# Designing a minibinder against a Listeriaceae HTH crp-type domain-containing protein

Target, an HTH crp-type domain-containing protein from Listeriaceae: MDYLAINKLLIRDKTILQSIINSSDFQDDLLETIVVRKGDRIVQDKIQHIYIIEEGLIAKIFTHNKNIEKNICQAFLSETDVIWSNQFISDSKVSFEPLSTAVLKKIDANIFYNVLATHPFFTDVLLESLNRNEELAQLYAKQFQYELQDRILMLFEQLGTQISQQKFILPKGLDAHYIAAYCGVSRVSVNRVLRELKGINLLEKNNKGSLEFRKHKII

Starting binder: SPGYTDEEAIELLKTMNEEERKEFLSQFSLRELIDVFYYAQQNGNIQFLRTIALAAKEAQEREAAEQ

Folding the sequences together gives this model.
């Protein structure tokens, strides 16, 4: 049986990269664990380090030099996603902002590629990463086919942790700022929609202060 | 290697269609393709990353078959 085929069958609910870095063959001391908190930023000016998300949610932000209200959140990255430098868009800086406390593995990019160059699944890791980036880009683009309220509900279902058939717990730090940056609208517009959702009991704060979203008559 | 720097390889890819890119990259070893992939990502040439990764997969399979 082909080693590659076996690994694809075994990792349906996790990434190929995660399987490699958790294997006994990987030198664990090449990865530095770092903790980043809300308010911190990871700015990728050069591809010197690769970050692998172990815990938490991180917004990928295309920053506007002079007007934070024109920032674009193109994607939200979660456990197993990889932060690689993107210098493609001139004049824009890409930063990565944790929604709350997050845990990352950090590795020198040159070392990362050298170690993976000898691994039988290295090319599958590359393709997996590119497919994930395409998936996130498609989700971002497809939202514009819908009205704002529906886009926000779709985002909540995407990012929420399901606790029952109809209920989701929203991630900490998913506030109007990040929702507005993802949806391409003002924070005022987002807050109006959030108020409307609360008024019809689709969104409420629970006993522990977390936001709960109820899926009801949505896309 | 075919005697190209990573930068030269990327600049040549810009002048090619996809079939030409596949043929051009087929002359590179797995290690050389990994270096070109890293260079392309470092310098924001993300439009080539999938083509280079697919060429790297073919090189990996080719080199494994030679064992």
């Amino acid at each position: 049986m082909d080693y590659l085929a076996i690994n694809k069958l075994l990792i349906r609910d996790k990434t190929i990269l995660q399987s490699i870095i958790n294997s006994s063959d990987f030198q664990d001391d090449l990865l530095e664990t770092i903790v980043v908190r809300k308010g911190d930023r990871i700015v990728q000016d050069k591809i010197q380090h690769i970050y692998i998300i172990e815990e938490g949610l991180i917004a990928k932000i295309f920053t506007h030099n002079k007007n934070i209200e024109k920032n674009i959140c193109q994607a939200f990255l979660s456990e197993t996603d990889v932060i690689w430098s993107n210098q493609f868009i001139s004049d824009s800086k890409v930063s990565f902002e944790p929604l709350s406390t997050a845990v990352l593995k950090k590795i020198d990019a040159n070392i990362f590629y050298n170690v993976l160059a000898t691994h039988p699944f290295f090319t599958d890791v590359l393709l997996e990463s590119l497919n994930r980036n395409e998936e996130l880009a498609q989700l971002y683009a497809k939202q514009f086919q819908y009205e704002l309220q529906d886009r926000i509900l779709m985002l909540f279902e995407q990012l929420g942790t399901q606790i029952s058939q109809q209920k989701f717990i929203l991630p900490k730090g998913l506030d109007a700022h990040y929702i507005a940056a993802y949806c391409g609208v003002s924070r005022v517009s987002v807050n109006r929609v959030l108020r409307e959702l609360k008024g019809i009991n689709l969104l409420e704060k629970n006993n522990k202060g977390s936001l709960e979203f109820r899926k009801h008559k949505i896309i | 290697s075919p005697g190209y720097t990573d930068e030269e390889a990327i600049e040549l890819l810009k002048t090619m269609n996809e079939e030409e890119r596949k043929e051009f990259l087929s002359q590179f070893s797995l290690r050389e393709l990994i270096d070109v992939f890293y260079y392309a990502q470092q310098n924001g040439n993300i439009q080539f990353l999938r083509t280079i990764a697919l060429a790297a997969k073919e090189a990996q399979e080719r080199e494994a078959a030679e064992q």

All structures and binding changes described here are computed estimates, which only experiments could confirm.

1. Gln60Asn in the binder gives much lower predicted affinity. In helix 4, Gln60 hydrogen-bonds to the target's Thr123 and to the backbone of His119 and Pro120, while resting against Pro120 and Thr123. The variant cannot be placed reliably on the target. Asparagine keeps the amide but is one carbon shorter, so it may fall short of these partners. The starting design remains the parent, the best design so far, on which the next step builds.

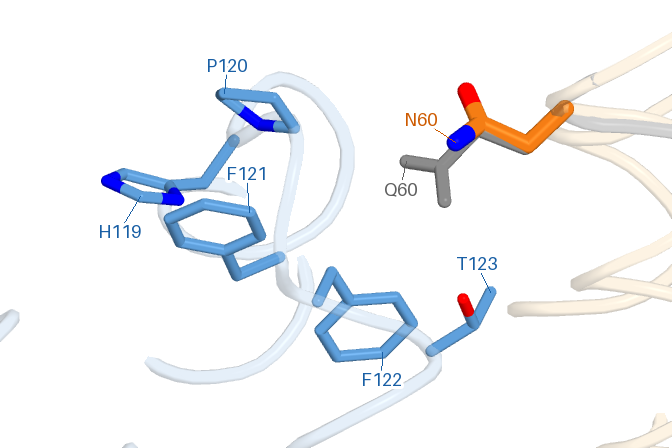
Gln60Asn overlaid on the parent's pose near target His119, Pro120 and Thr123, with the old side chain gray, the new one orange and target residues blue. In every panel, a dashed line is a polar contact in that particular model; the description keeps to bonds found in a majority of the models.

2. Leu30Lys, Gln47Leu and Ala53Gln are made together, and computed binding goes down sharply. In the parent, Leu30 in helix 3 only grazes target Ala117 and Thr123; in helix 4, Gln47 has no lasting contact and Ala53 sits against target Leu127. The variant has no dependable binding mode. Glutamine may be too large and polar for the spot beside Leu127, but the effects cannot be separated.

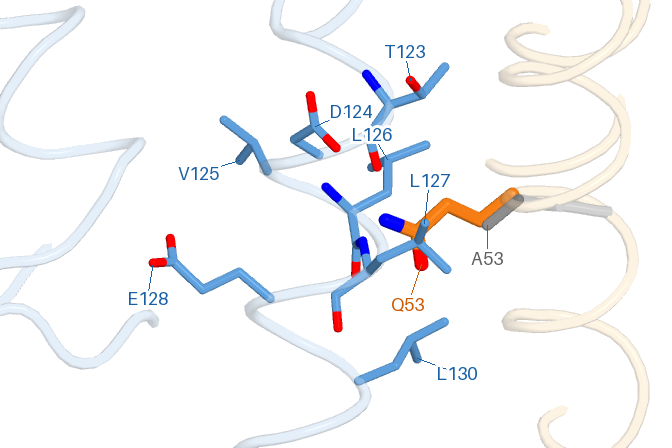
Ala53Gln overlaid on the parent's pose, with target Thr123, Leu126, Leu127 and Leu130.

3. With Phe37Tyr, Tyr38Phe and Gln41Arg, all in helix 3, predicted affinity is higher. Tyr37 keeps the old ring's contacts with target Tyr113 and Leu126. Phe38 still lies against target Ala109 and Tyr113 and adds Asn110. Arg41 meets target Trp84, giving up the glutamine's contact with Ile47 and its hydrogen bond to Tyr113. This step alone does not show which substitution helps. All three pass into the new parent.

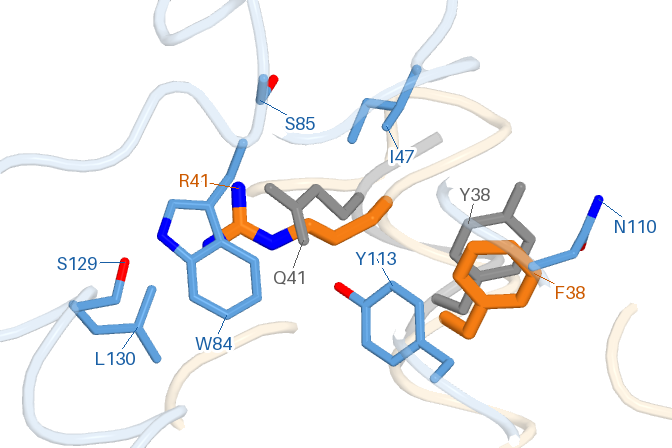
Gln41Arg and Tyr38Phe, with target Ile47, Trp84, Asn110 and Tyr113.

4. Reverting one position, Tyr37Phe, makes computed binding go down. Without its hydroxyl, the ring holds on to target Leu126 but leaves Tyr113. The binder's neighboring Phe38 also shifts, from target Ala109 and Asn110 to Phe122 and Leu126. The hydroxyl has no modelled hydrogen bond to the target, so it may instead help orient the two rings. Tyr37 stays.

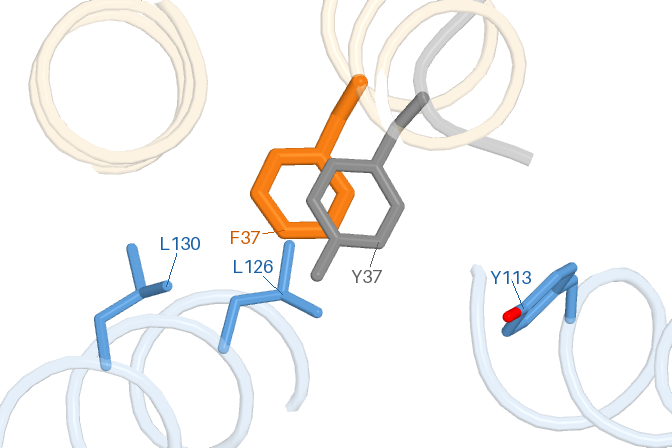
Tyr37Phe, with target Tyr113, Leu126 and Leu130.

5. Computed binding goes up with the reversion Arg41Gln. Arginine touches only Trp84 on the target, whereas glutamine touches both Trp84 and Ile47 and hydrogen-bonds to Tyr113. Binder Asn43 also gains a hydrogen bond to target Lys46. A shorter, neutral amide appears to suit this largely hydrophobic spot better than a long, charged side chain. The variant becomes the parent, differing from the start only by Phe37Tyr and Tyr38Phe.

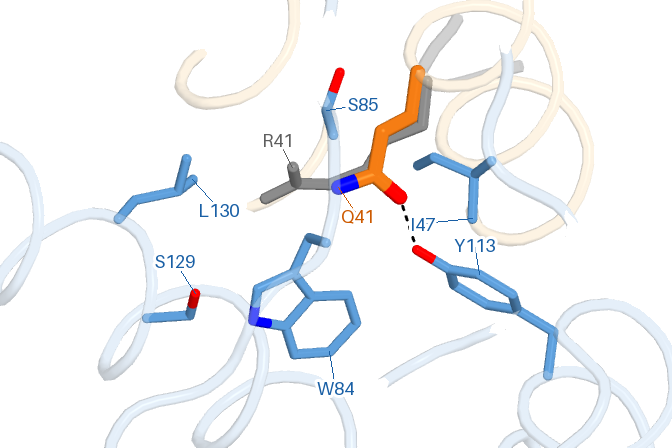
Arg41Gln, with target Ile47, Trp84 and Tyr113.

6. Leu30Phe, in helix 3, leaves predicted affinity lower. Where leucine just brushes target Ala117 and Thr123, the ring settles against Thr123. Elsewhere, however, binder Ile34 loses target Ala117, binder Tyr37 loses target Tyr113, and binder Gln60 loses its hydrogen bond to the target's Pro120 backbone. A purely nonpolar ring seems to offer too little here to repay that disturbance.

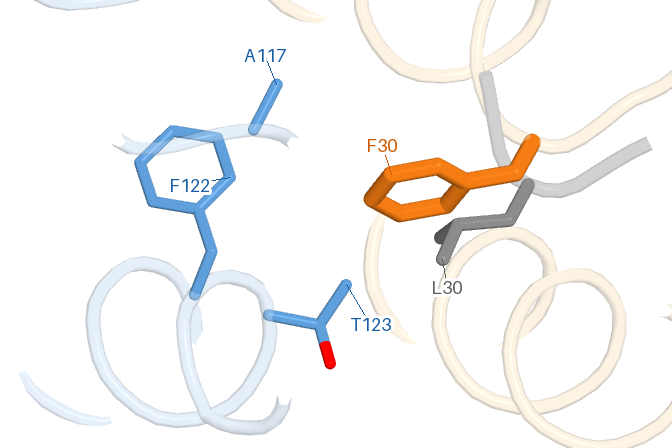
Leu30Phe, with target Ala117, Phe122 and Thr123.

7. This step combines Ile34Met, Phe38Ala and Gly44Tyr, and predicted affinity is far lower. The parent's Ile34 nestles against target Ala117 and Phe122, its Phe38 covers target Ala109, Asn110 and Tyr113, and its loop residue Gly44 skims target Gln87. No trustworthy complex emerges for the variant. Removing the ring at 38, making position 34 more flexible, or replacing a glycine that may help the loop turn could each contribute.

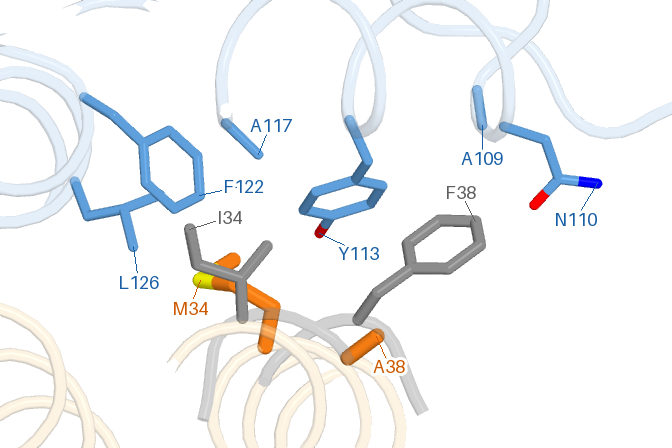
Ile34Met and Phe38Ala, with target Ala109, Tyr113, Ala117 and Phe122.

8. When Gln41Tyr, Ala53Leu and Gln60Lys are introduced, computed binding goes down steeply. The variant's position on the target is uncertain, so only the old contacts offer clues. Both glutamines make hydrogen bonds in the parent, Gln41 to target Tyr113 and Gln60 to target His119, Pro120 and Thr123. Lysine can donate such bonds but, unlike an amide, cannot accept them. Leucine also adds bulk where Ala53 meets target Leu127. Any of these changes could be responsible.

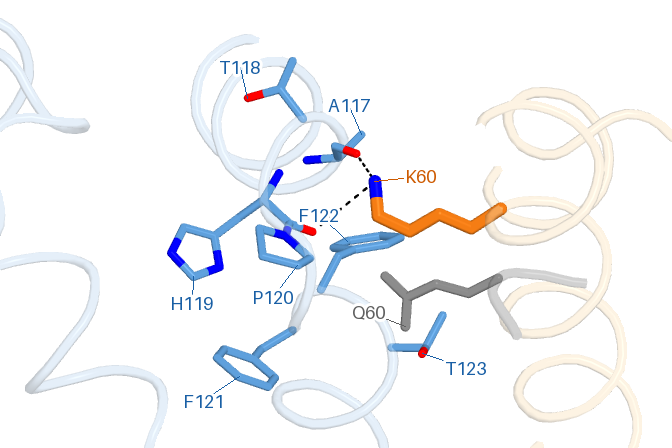
Gln60Lys, with target His119, Pro120 and Thr123.

9. Ile34Ser, Gln41Arg and Leu54Asn together give much lower predicted affinity. Polar side chains replace Ile34, which meets target Ala117 and Phe122, and Leu54 in helix 4, which meets target Leu127. No clear docking arrangement is found. Arginine at 41 is already disfavored by step 5, and removing nonpolar surface from both helices plausibly adds to the cost, though each share is unknown.

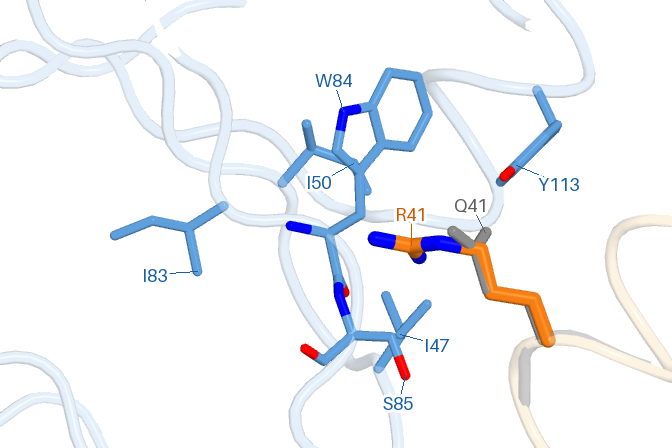
Gln41Arg overlaid on the parent's pose, with target Ile47, Trp84 and Tyr113.

10. Tyr37Phe is tried on the parent that now carries Gln41, and computed binding goes down by a large margin. The ring keeps target Leu126 but trades Tyr113 for Leu130. Binder Phe38 loses target Ala109, and binder Gln41 loses its hydrogen bond to target Tyr113. As in step 4, phenylalanine parts from Tyr113, which suggests that tyrosine helps keep this stretch of helix 3 aligned on the target.

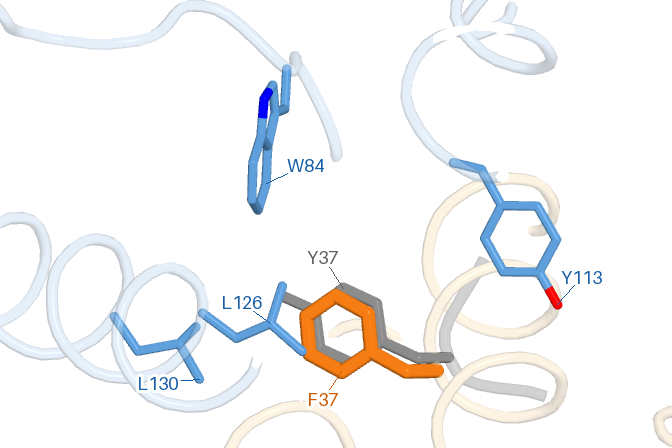
Tyr37Phe, with target Trp84, Tyr113, Leu126 and Leu130.

11. Predicted affinity is lower with Arg50Tyr in helix 4. Arginine lies along target Leu130 and hydrogen-bonds to that residue's backbone and to Asn131, a role suited to its long stem and polar tip. Tyrosine preserves only the packing. The binder's Tyr37, Gln42 and Asn43 also lose their respective contacts with target Tyr113, Ile47 and Lys46. The rigid ring probably cannot bring its hydroxyl to the arginine's partners.

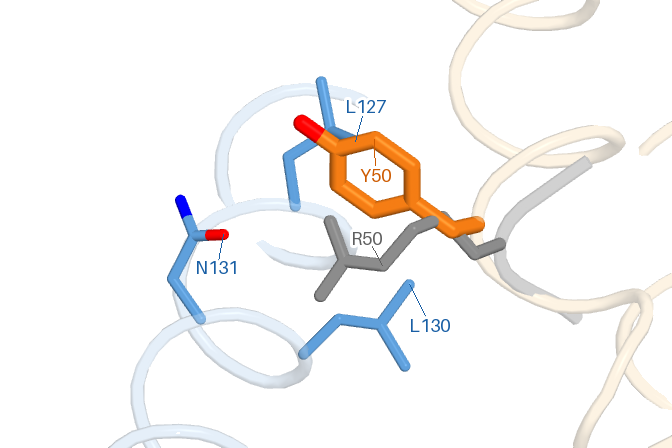
Arg50Tyr, with target Leu127, Leu130 and Asn131.

12. At the same position, Arg50His sends computed binding down. Histidine touches target Leu130 but makes neither of the arginine's hydrogen bonds, and the bond from binder Asn43 to target Lys46 disappears again. Taken with step 11, this implies that covering Leu130 is only part of the job, and that reaching the nearby polar groups matters too. Arg50 stays.

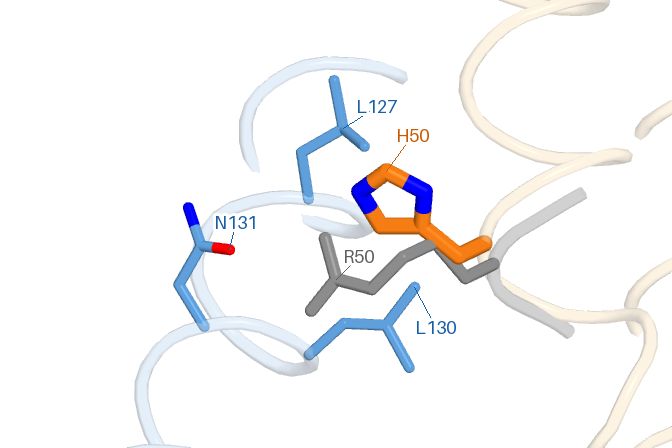
Arg50His, with target Leu127, Leu130 and Asn131.

13. The substitution Lys57Arg, in helix 4, results in lower predicted affinity. Either side chain forms a salt bridge with target Asp124 and leans on Leu127, so the contacts do not explain the difference. Keeping the charge and the partners does not guarantee an equivalent design, and the parent retains lysine.

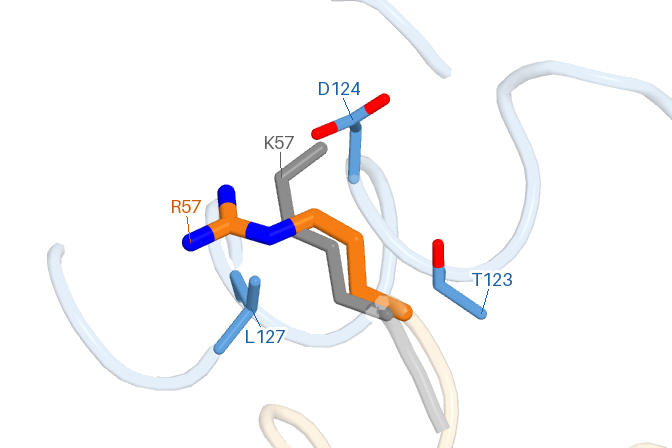
Lys57Arg, with target Thr123, Asp124 and Leu127.

14. With Leu49Ile, computed binding goes down sharply. Leu49 in helix 4 rests against target Leu130 in the parent, while the variant has no reliably modelled placement. Isoleucine is the same size but branches closer to the backbone and is somewhat less suited to helices. That shape may spoil the fit against Leu130 or the binder's own packing.

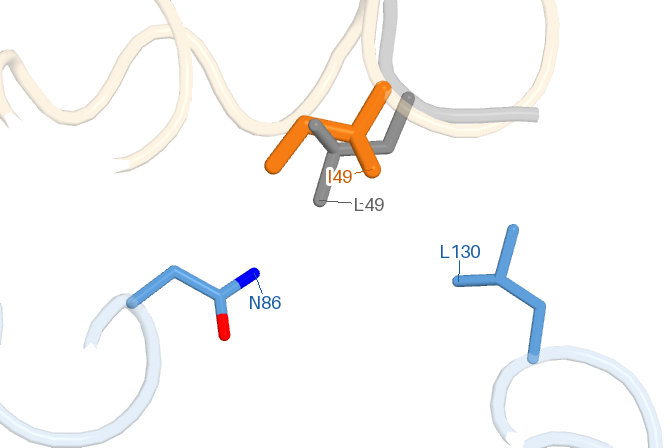
Leu49Ile, with target Asn86 and Leu130.

15. For Ile34Phe in helix 3, predicted affinity is lower. The ring keeps target Phe122, leaves Ala117 and extends to Tyr113 and Leu126, the partners of binder Tyr37. Although binder Phe38 gains target Trp84, the binder's Tyr37 packing and Gln41 hydrogen bond to Tyr113 both vanish, and its Gln42 loses target Ile47. The larger side chain seems to push its neighbors out of useful contacts.

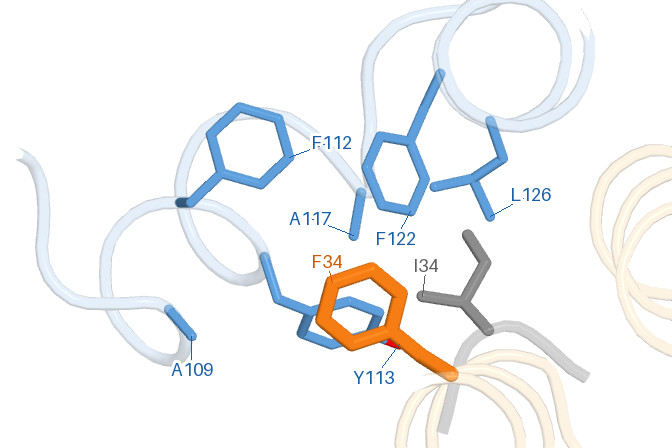
Ile34Phe, with target Tyr113, Ala117, Phe122 and Leu126.

16. Leu30Tyr makes computed binding go up. Tyrosine turns the leucine's glancing touch into steady packing against target Ala117 and Thr123, and adds a hydrogen bond to the Ala117 backbone. Binder Lys57 gains target Thr123, while the binder's Ile34 and Gln60 give up packing against Ala117 and Thr123, respectively. The phenylalanine of step 6 lacks only the hydroxyl, so the new hydrogen bond is the likely advantage. The substitution is kept.

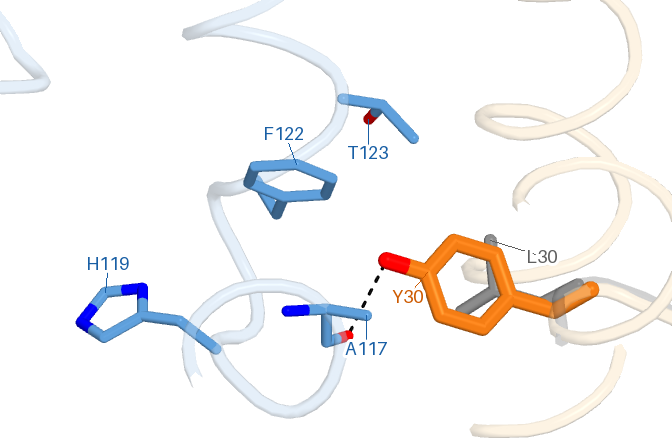
Leu30Tyr, with target Ala117, His119, Phe122 and Thr123.

The best design overall comes from step 16 and carries Leu30Tyr, Phe37Tyr and Tyr38Phe. Its predicted affinity is much higher than that of the starting binder, and its interface is modelled with confidence.

Final binder: SPGYTDEEAIELLKTMNEEERKEFLSQFSYRELIDVYFYAQQNGNIQFLRTIALAAKEAQEREAAEQ

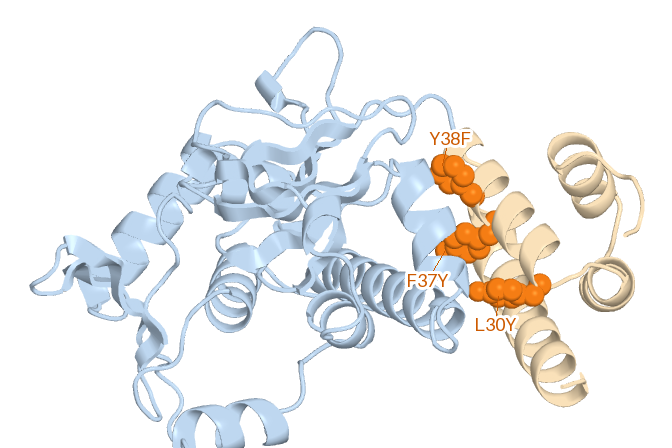
The whole final complex, with the target pale blue, the binder pale orange and side chains that differ from the start as orange spheres.

Against this target, the predictions favor two helices that cover a hydrophobic surface and place hydrogen bonds around it. On binder helix 3, they favor tyrosine over phenylalanine both at 30, where it bonds to the target's Ala117 backbone, and at 37, where it meets target Tyr113 and Leu126. Isoleucine suits position 34, against target Phe122, and glutamine suits 41, between target Ile47, Trp84 and Tyr113. Binder Phe38 covers target Ala109 and Tyr113, though its benefit over tyrosine is never isolated. The binder's Arg31, Gln42 and Asn43 add hydrogen bonds whose worth is untested.

On binder helix 4, the favored set has Leu49 against target Leu130, Arg50 reaching target Asn131, Lys57 paired with target Asp124, and Gln60 bonding to target His119 and Thr123. Binder Ala53 and Leu54 supply nonpolar surface for target Leu127, but are changed only alongside other positions; binder Ile46, against target Gln87 and Phe88, is never varied.

The predictions argue against phenylalanine at 34, arginine at 41, and rings at 50 that forfeit the hydrogen bonds. They also warn against treating similar residues as interchangeable: Gln60Asn, Leu49Ile, Lys57Arg and Tyr37Phe each lower predicted affinity, which suggests that this surface is sensitive to side-chain length, branching and even a single hydroxyl.